User: The target is a cupin domain-containing protein from Pelagibacterium sp. YIM 151497.

Target sequence: MALAHVEPGASRNLLHEPQTAKSTALVKTDAFEAINLVVPQGRIIAPHDVEGPITLYCIKGRVALVLEEKEVEMQTGDWLHLEGGITHGLRGVEEARLILTIIYVQG

Starting minibinder: PLHRIRIIRIDEDGNEELVKEFTQDLPDNVVLLLFTDPDGNAILAELDPNFKLSPGEEIVVETTYGEEDYKVIITRLN

The predicted pose of the binder on its target:
């Protein structure tokens, strides 16, 4: 069940929202899309890729970011970016929440 | 185990279009499949905490993005 997207200029506290027990889309604009990812301990977001670059921000918990050649651990406060087309997955080391931002590229 | 994933977009008239198909090794503890359709929409298929398929078995995960509905068909191959 999709939740309503966040309106421009409206703040949401993603740490205090109990309805965010599942991963949900936050917003899609012409330029980007943002998703609130929920990764329970021991569970996996399957490896995937998207055409444009992404950022990942771990707002709570701890995950392993799984890349083709290595894993990168992220905990609360950690942020990183990946170039477009880089396959990545996530495994919950502790229950975690992340913001995935996907930047659209125009062909 | 290896799974086939088919993403089907359903228009307002109920017409179905296969928009993506691939295979992927999915362990039993997967909670989410995330992929993009041809328009760049990030489609989220949430899996049951007890998600387990026997070989040949499949499930259908229904999800929505904007005004479009999607079926994500996941078939275990081996």
């Amino acid at each position: 069940m999709a939740l309503a997207h966040v309106e421009p200029g409206a703040s949401r506290n993603l740490l205090h929202e109990p309805q965010t027990a599942k991963s949900t889309a936050l917003v899609k604009t012409d330029a980007f899309e943002a998703i609130n990812l929920v990764v329970p301990q021991g569970r996996i977001i399957a490896p995937h890729d998207v055409e444009g670059p992404i950022t990942l921000y771990c707002i709570k918990g701890r995950v392993a970011l799984v890349l083709e050649e290595k894993e990168v651990e992220m905990q609360t406060g950690d942020w990183l970016h990946l170039e477009g087309g880089i396959t990545h997955g996530l495994r919950g080391v502790e229950e975690a929440r992340l913001i995935l931002t996907i930047i659209y590229v125009q062909g | 185990p290896l799974h086939r994933i088919r993403i089907i977009r359903i228009d307002e008239d109920g017409n179905e279009e296969l928009v993506k198909e691939f295979t992927q090794d999915l362990p039993d503890n997967v909670v989410l499949l995330l992929f993009t359709d041809p328009d760049g929409n990030a489609i989220l298929a949430e899996l049951d905490p007890n998600f387990k398929l026997s070989p040949g078995e499949e499930i259908v995960v229904e999800t929505t993005y904007g005004e479009e509905d999607y079926k994500v068909i996941i078939t275990r191959l081996n």

Reply: All the structures and binding outcomes that follow come from computation, and none from measurement.

User: Binder loop residue Val31 rests against the target's Pro40 and Arg43 and pairs backbones with Ile44. What does Val31 to Ala do?

Reply: The variant ranks higher and becomes the running best. Ala31 keeps the Arg43 contact and the pairing, and binder Leu32 now also hydrogen-bonds to the target's Ile44 backbone. A smaller side chain may let the backbones settle together.

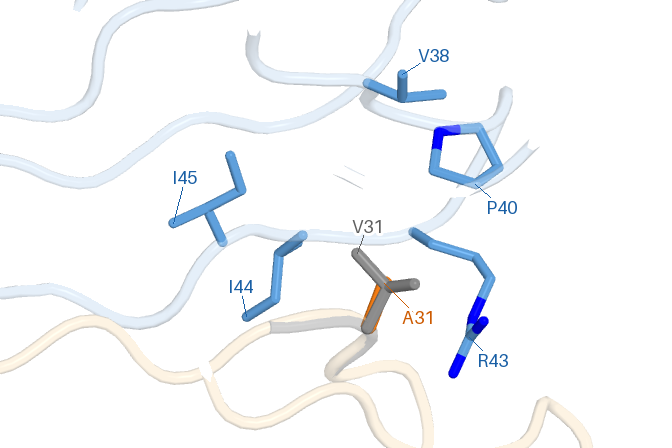
Val31 to Ala near target Pro40, Arg43 and Ile44, with the old side chain gray, the new one orange and target residues blue. Each close-up shows one of several predicted models, with close polar atoms joined by dashes; only those that persist from model to model count as bonds in the text.

User: Next door, Val30 touches target Ile44, and its backbone hydrogen-bonds to Arg43. What about Val30 to Trp?

Reply: Predicted affinity is far lower, and no reliable bound arrangement emerges. The indole is probably too bulky for this stretch of loop.

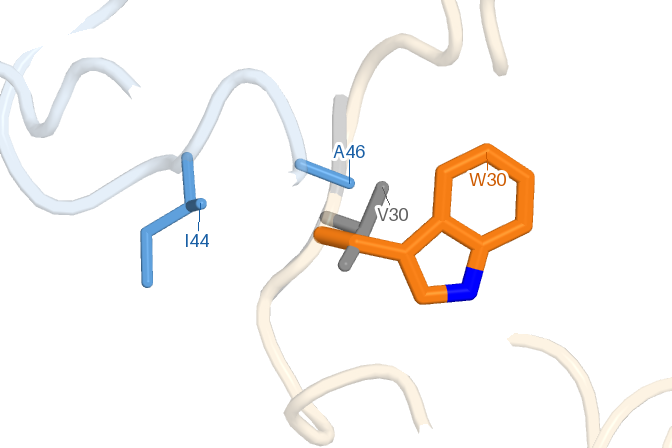
Val30 to Trp beside target Ile44 and Ala46.

User: Suppose we combine Asn29 to Phe with Glu46 to Lys. Asn29 hydrogen-bonds to the backbones of target Gly42 and Ile44 and touches Arg43. Glu46, on a strand, meets target Lys22 and bonds to Ser23's backbone.

Reply: This ranks far lower, with no trustworthy placement of the binder. Phe cannot make side-chain hydrogen bonds, and Lys could repel target Lys22, so either might be responsible.

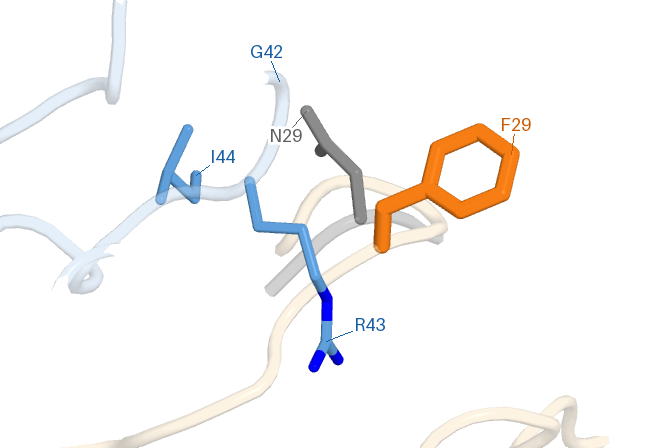
Asn29 to Phe, overlaid on the earlier pose, near target Gly42, Arg43 and Ile44.

User: And Glu46 to Pro with Tyr65 to Trp? Besides Glu46's contacts, this involves strand residue Tyr65, which lies against target Lys28 and hydrogen-bonds to Glu33.

Reply: The predicted effect is negative. Pro46 has no lasting target contact, while Trp65 spreads over target Ala25, Lys28, Glu33 and Ile35 without the hydrogen bond. Lost polar contacts or proline's poor fit in a strand could explain it.

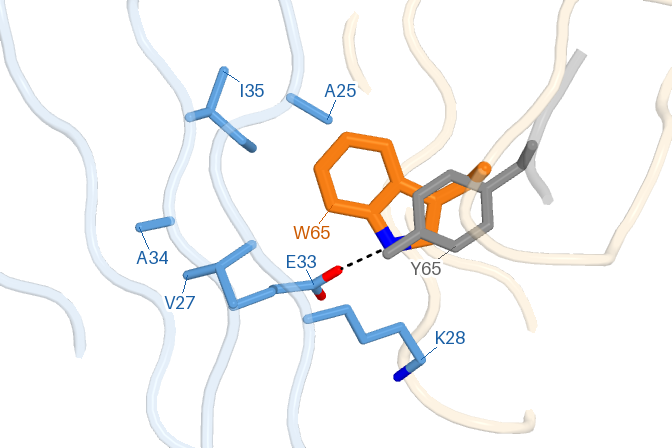
Tyr65 to Trp among target Ala25, Lys28, Glu33 and Ile35.

User: Loop residue Pro49 sits against the target's Arg43. How does Pro49 to Glu fare?

Reply: Its rank is about the same, so Pro stays. Glu49 only grazes Arg43, and the opposite charges form no salt bridge.

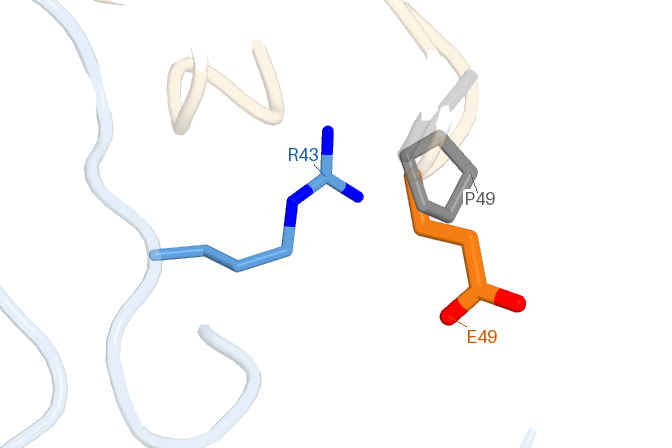
Pro49 to Glu near target Arg43.

User: What about Ala31 to Tyr, where Ala touches target Arg43 and pairs with Ile44?

Reply: It ranks lower than the running best. Tyr31 hydrogen-bonds to target Ser23 and the Val38 backbone and reaches Pro40 and Ile45, but binder Pro27, Leu44 and Glu46 lose contacts. The ring seems to gain its own interactions by disturbing the wider fit.

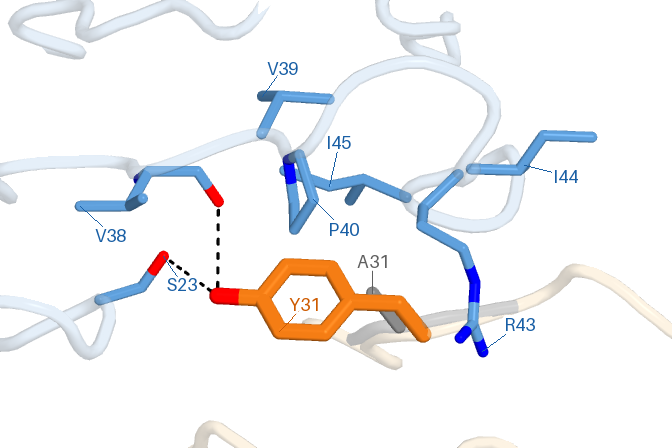
Ala31 to Tyr among target Ser23, Val38, Pro40, Arg43 and Ile45.

User: Strand residue Leu34 leans on target His48, and Tyr65 on Lys28 and Glu33. What follows from Leu34 to Ala plus Tyr65 to Asp?

Reply: Predicted affinity is lower. Ala34 still touches His48, but Asp65 makes no stable contact. Both mutations remove packing surface, and Asp may be unwelcome near the target's Glu33; their shares cannot be separated.

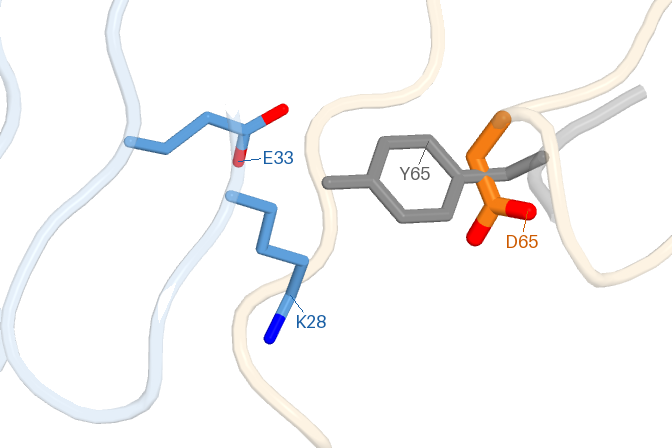
Tyr65 to Asp near target Lys28 and Glu33.

User: On the same strand as Leu34, Thr36 contacts target Val50. Does Thr36 to Val matter?

Reply: The predicted effect is roughly neutral, and Thr is kept. The similarly shaped Val36 also meets Val50, suggesting the hydroxyl contributes little.

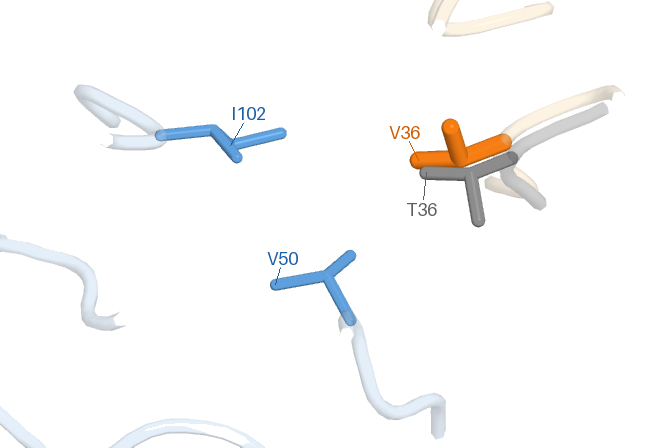
Thr36 to Val near target Val50 and Ile102.

User: What happens with Asn29 to Tyr alone, given Asn's contacts with target Gly42, Arg43 and Ile44?

Reply: The variant ranks far lower. Tyr29 has only a backbone hydrogen bond to Arg43, and the bonds to Gly42 and Ile44 disappear. A compact polar side chain appears to suit this spot better than a ring, consistent with the Phe variant.

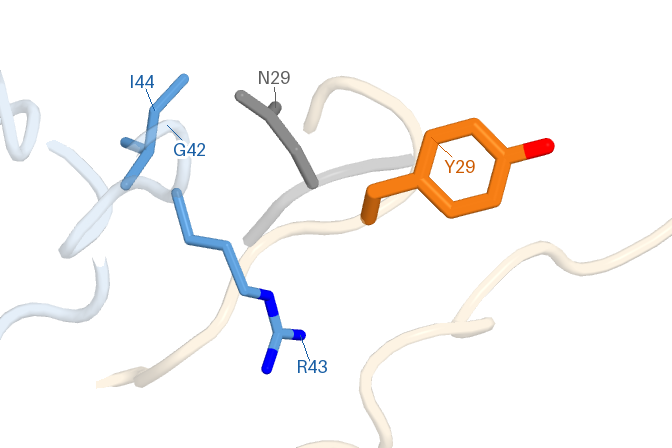
Asn29 to Tyr beside target Gly42, Arg43 and Ile44.

User: Neither Phe22, on a strand, nor Gly66, in a loop, has a consistent target contact. What about Phe22 to Arg with Gly66 to Asp?

Reply: Predicted affinity is higher, and both mutations enter the running best. Asp66 forms a salt bridge with target Lys28, hydrogen-bonds to His5 and touches Ala25. Arg22 merely brushes target Pro47, His48 and Asp49. The contacts point toward Asp66, though this variant does not isolate it.

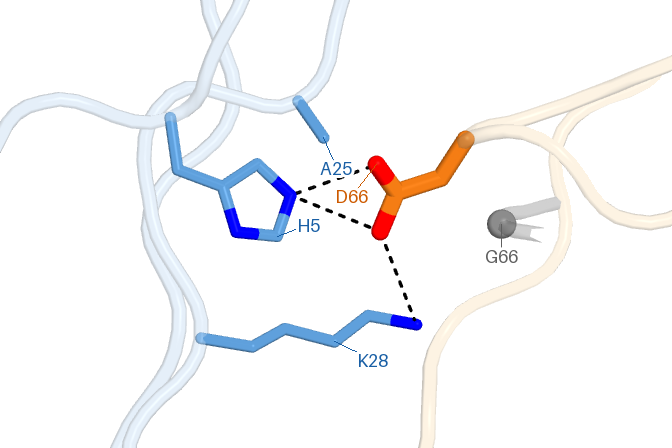
Gly66 to Asp near target His5, Ala25 and Lys28, with the old binder overlaid on the new pose.

User: Tyr65 now lies against target Thr24 and Ala25, while Glu46 still meets Lys22 and Ser23. How do Glu46 to Val and Tyr65 to Val fare together?

Reply: The predicted effect is strongly negative. Val46 keeps the Lys22 contact but loses the Ser23 hydrogen bond, and Val65 falls out of contact. Binder Leu32 also stops pairing with target Ile44. Valine may lack the polarity for one site and the reach for the other.

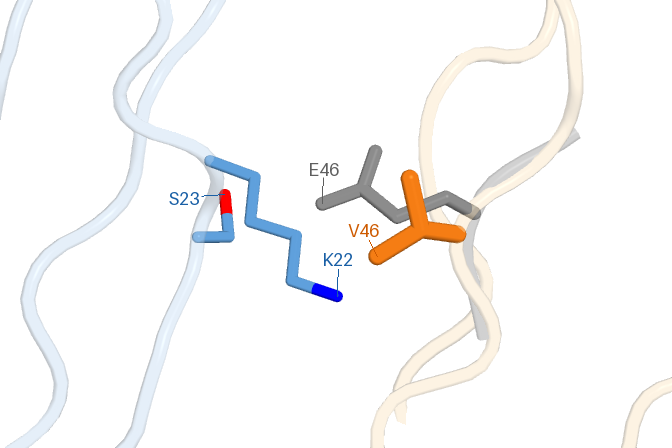
Glu46 to Val beside target Lys22 and Ser23.

User: And Tyr65 to Arg by itself, replacing the ring that touches target Thr24 and Ala25?

Reply: That ranks lower. Arg65 touches target Lys28 and forms a salt bridge with Glu33, but binder Asp66 loses its hydrogen bond to His5, and Asn41 its bond to target Tyr104. The new charge pair apparently fails to repay the rearrangement.

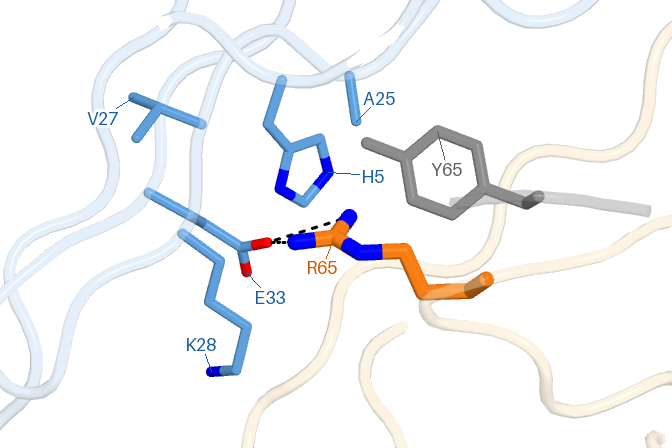
Tyr65 to Arg near target Ala25, Lys28 and Glu33, with the old binder overlaid on the new pose.

User: Ala31 currently touches target Pro40 and Arg43 and pairs with Ile44, and Pro49 also meets Arg43. What of Ala31 to Glu with Pro49 to Leu?

Reply: Predicted affinity is lower. Glu31 keeps those contacts and adds a salt bridge to Arg43, but Leu49 loses touch, and binder Leu47's backbone bond to Arg43 goes. Glu may draw the arginine away, or the loop may miss its proline.

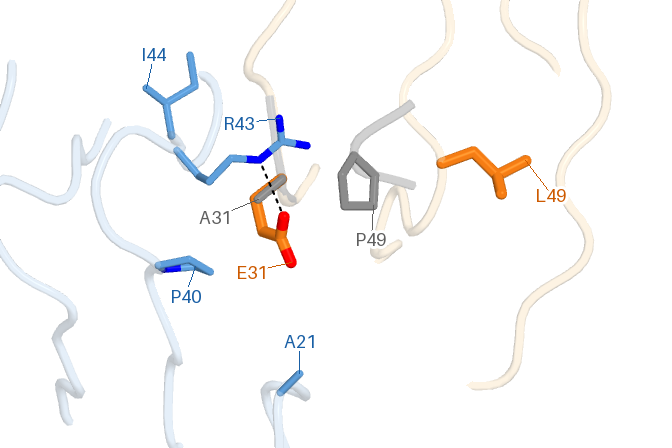
Ala31 to Glu and Pro49 to Leu around target Pro40, Arg43 and Ile44.

User: Asp66 engages target His5, Ala25 and Lys28. What does Asp66 to Thr do?

Reply: Its predicted effect is negative. Thr66 only rests against His5, with neither hydrogen bond nor salt bridge. This single mutation supports the inference that the carboxylate matters.

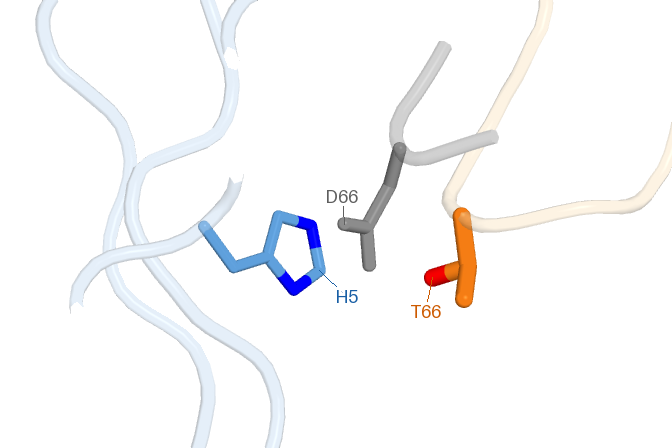
Asp66 to Thr beside target His5, with the old binder overlaid on the new pose.

User: How about Asp66 to Glu at that site, together with Leu34 to Met, where Leu contacts target His48?

Reply: The pair ranks lower. Met34 keeps His48 and reaches target Leu100. Glu66 still hydrogen-bonds to His5 but loses Lys28 and Ala25. Length may matter as well as charge, although Met34 could share the blame.

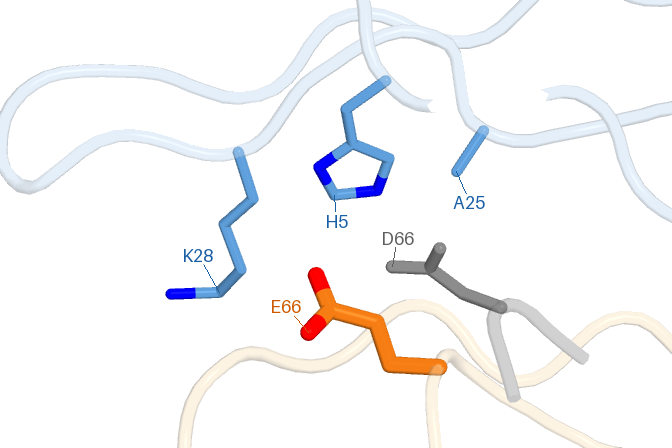
Asp66 to Glu near target His5, Ala25 and Lys28.

User: Strand residue Asn41 hydrogen-bonds to the target's Tyr104. What comes of Asn41 to Val?

Reply: The predicted effect is positive, making this the running best. Val41 gives up that bond and nestles against target Lys28 and Tyr104. It probably suits the lysine's hydrocarbon stem and the aromatic ring, and valine also favors strands.

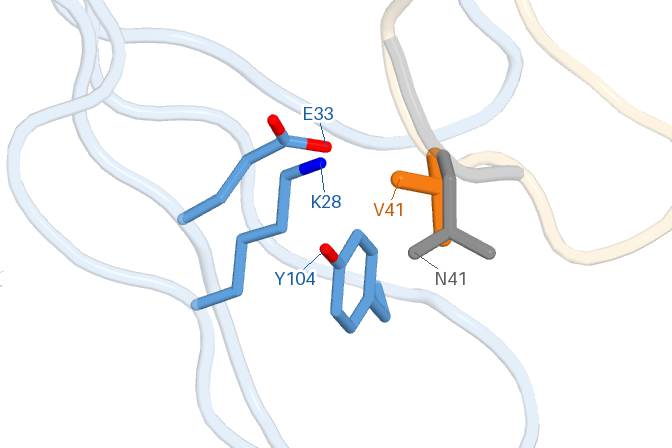
Asn41 to Val near target Lys28, Glu33 and Tyr104.

User: Consider Asp66 to Leu with Glu67 to Gln. Asp66 still engages target His5, Ala25 and Lys28, and its loop neighbor Glu67 just skims target Ala2.

Reply: Predicted affinity is lower. Leu66 touches Ala25 and Lys28 but loses His5 and the salt bridge, while Gln67 has no persistent contact. The missing Asp is the likelier cause, given the Thr result.

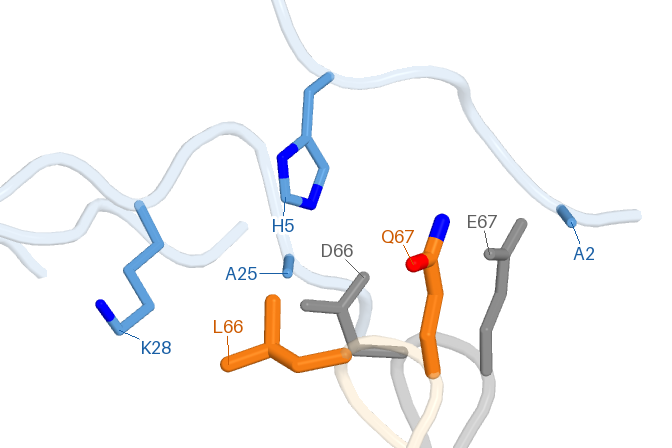
Asp66 to Leu and Glu67 to Gln near target Ala2, His5, Ala25 and Lys28.

User: Strand residue Leu32 pairs backbones with target Ile44 and Ala46 and sits against Ile45. What about Leu32 to Met?

Reply: The ranking is essentially unchanged, so Leu remains. Met32 makes the same contacts, suggesting that either hydrophobic side chain serves.

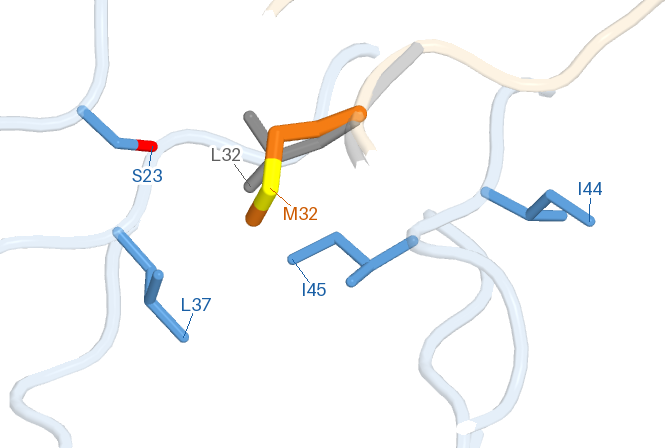
Leu32 to Met near target Ser23, Leu37, Ile44 and Ile45.

User: Which design is best overall, and what does this target want?

Reply: The best carries Val31 to Ala, Phe22 to Arg, Gly66 to Asp and Asn41 to Val. It ranks far higher than the start, with a confidently predicted interface.

Final sequence: PLHRIRIIRIDEDGNEELVKERTQDLPDNVALLLFTDPDGVAILAELDPNFKLSPGEEIVVETTYDEEDYKVIITRLN

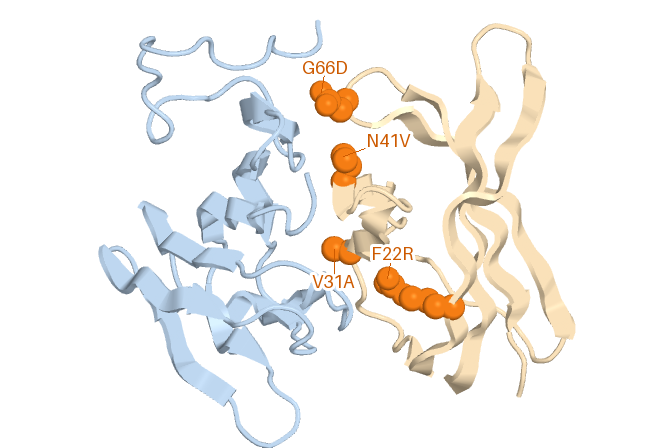
The final complex, with the target pale blue, the binder pale orange and side chains that differ from the start as orange spheres.

The predictions favor backbone hydrogen bonding between binder residues 29 to 32 and the target's Gly42 to Ala46. This stretch does best with compact, polar Asn29, modest Val30, small Ala31, and Leu or Met at 32. Aromatic rings at 29, 30 or 31 are disfavored.

Around target Lys28, they favor hydrophobic Val41 against Tyr104 and short, acidic Asp66 linking Lys28 to His5. Binder position 36 accepts Thr or Val against target Val50. Tyr65 is worth keeping, as are Leu34 and Glu46, though those two were only changed alongside other residues. Avoid adding bulk or salt bridges at the expense of existing hydrogen bonds, since extra contacts repeatedly come with lower predicted affinity.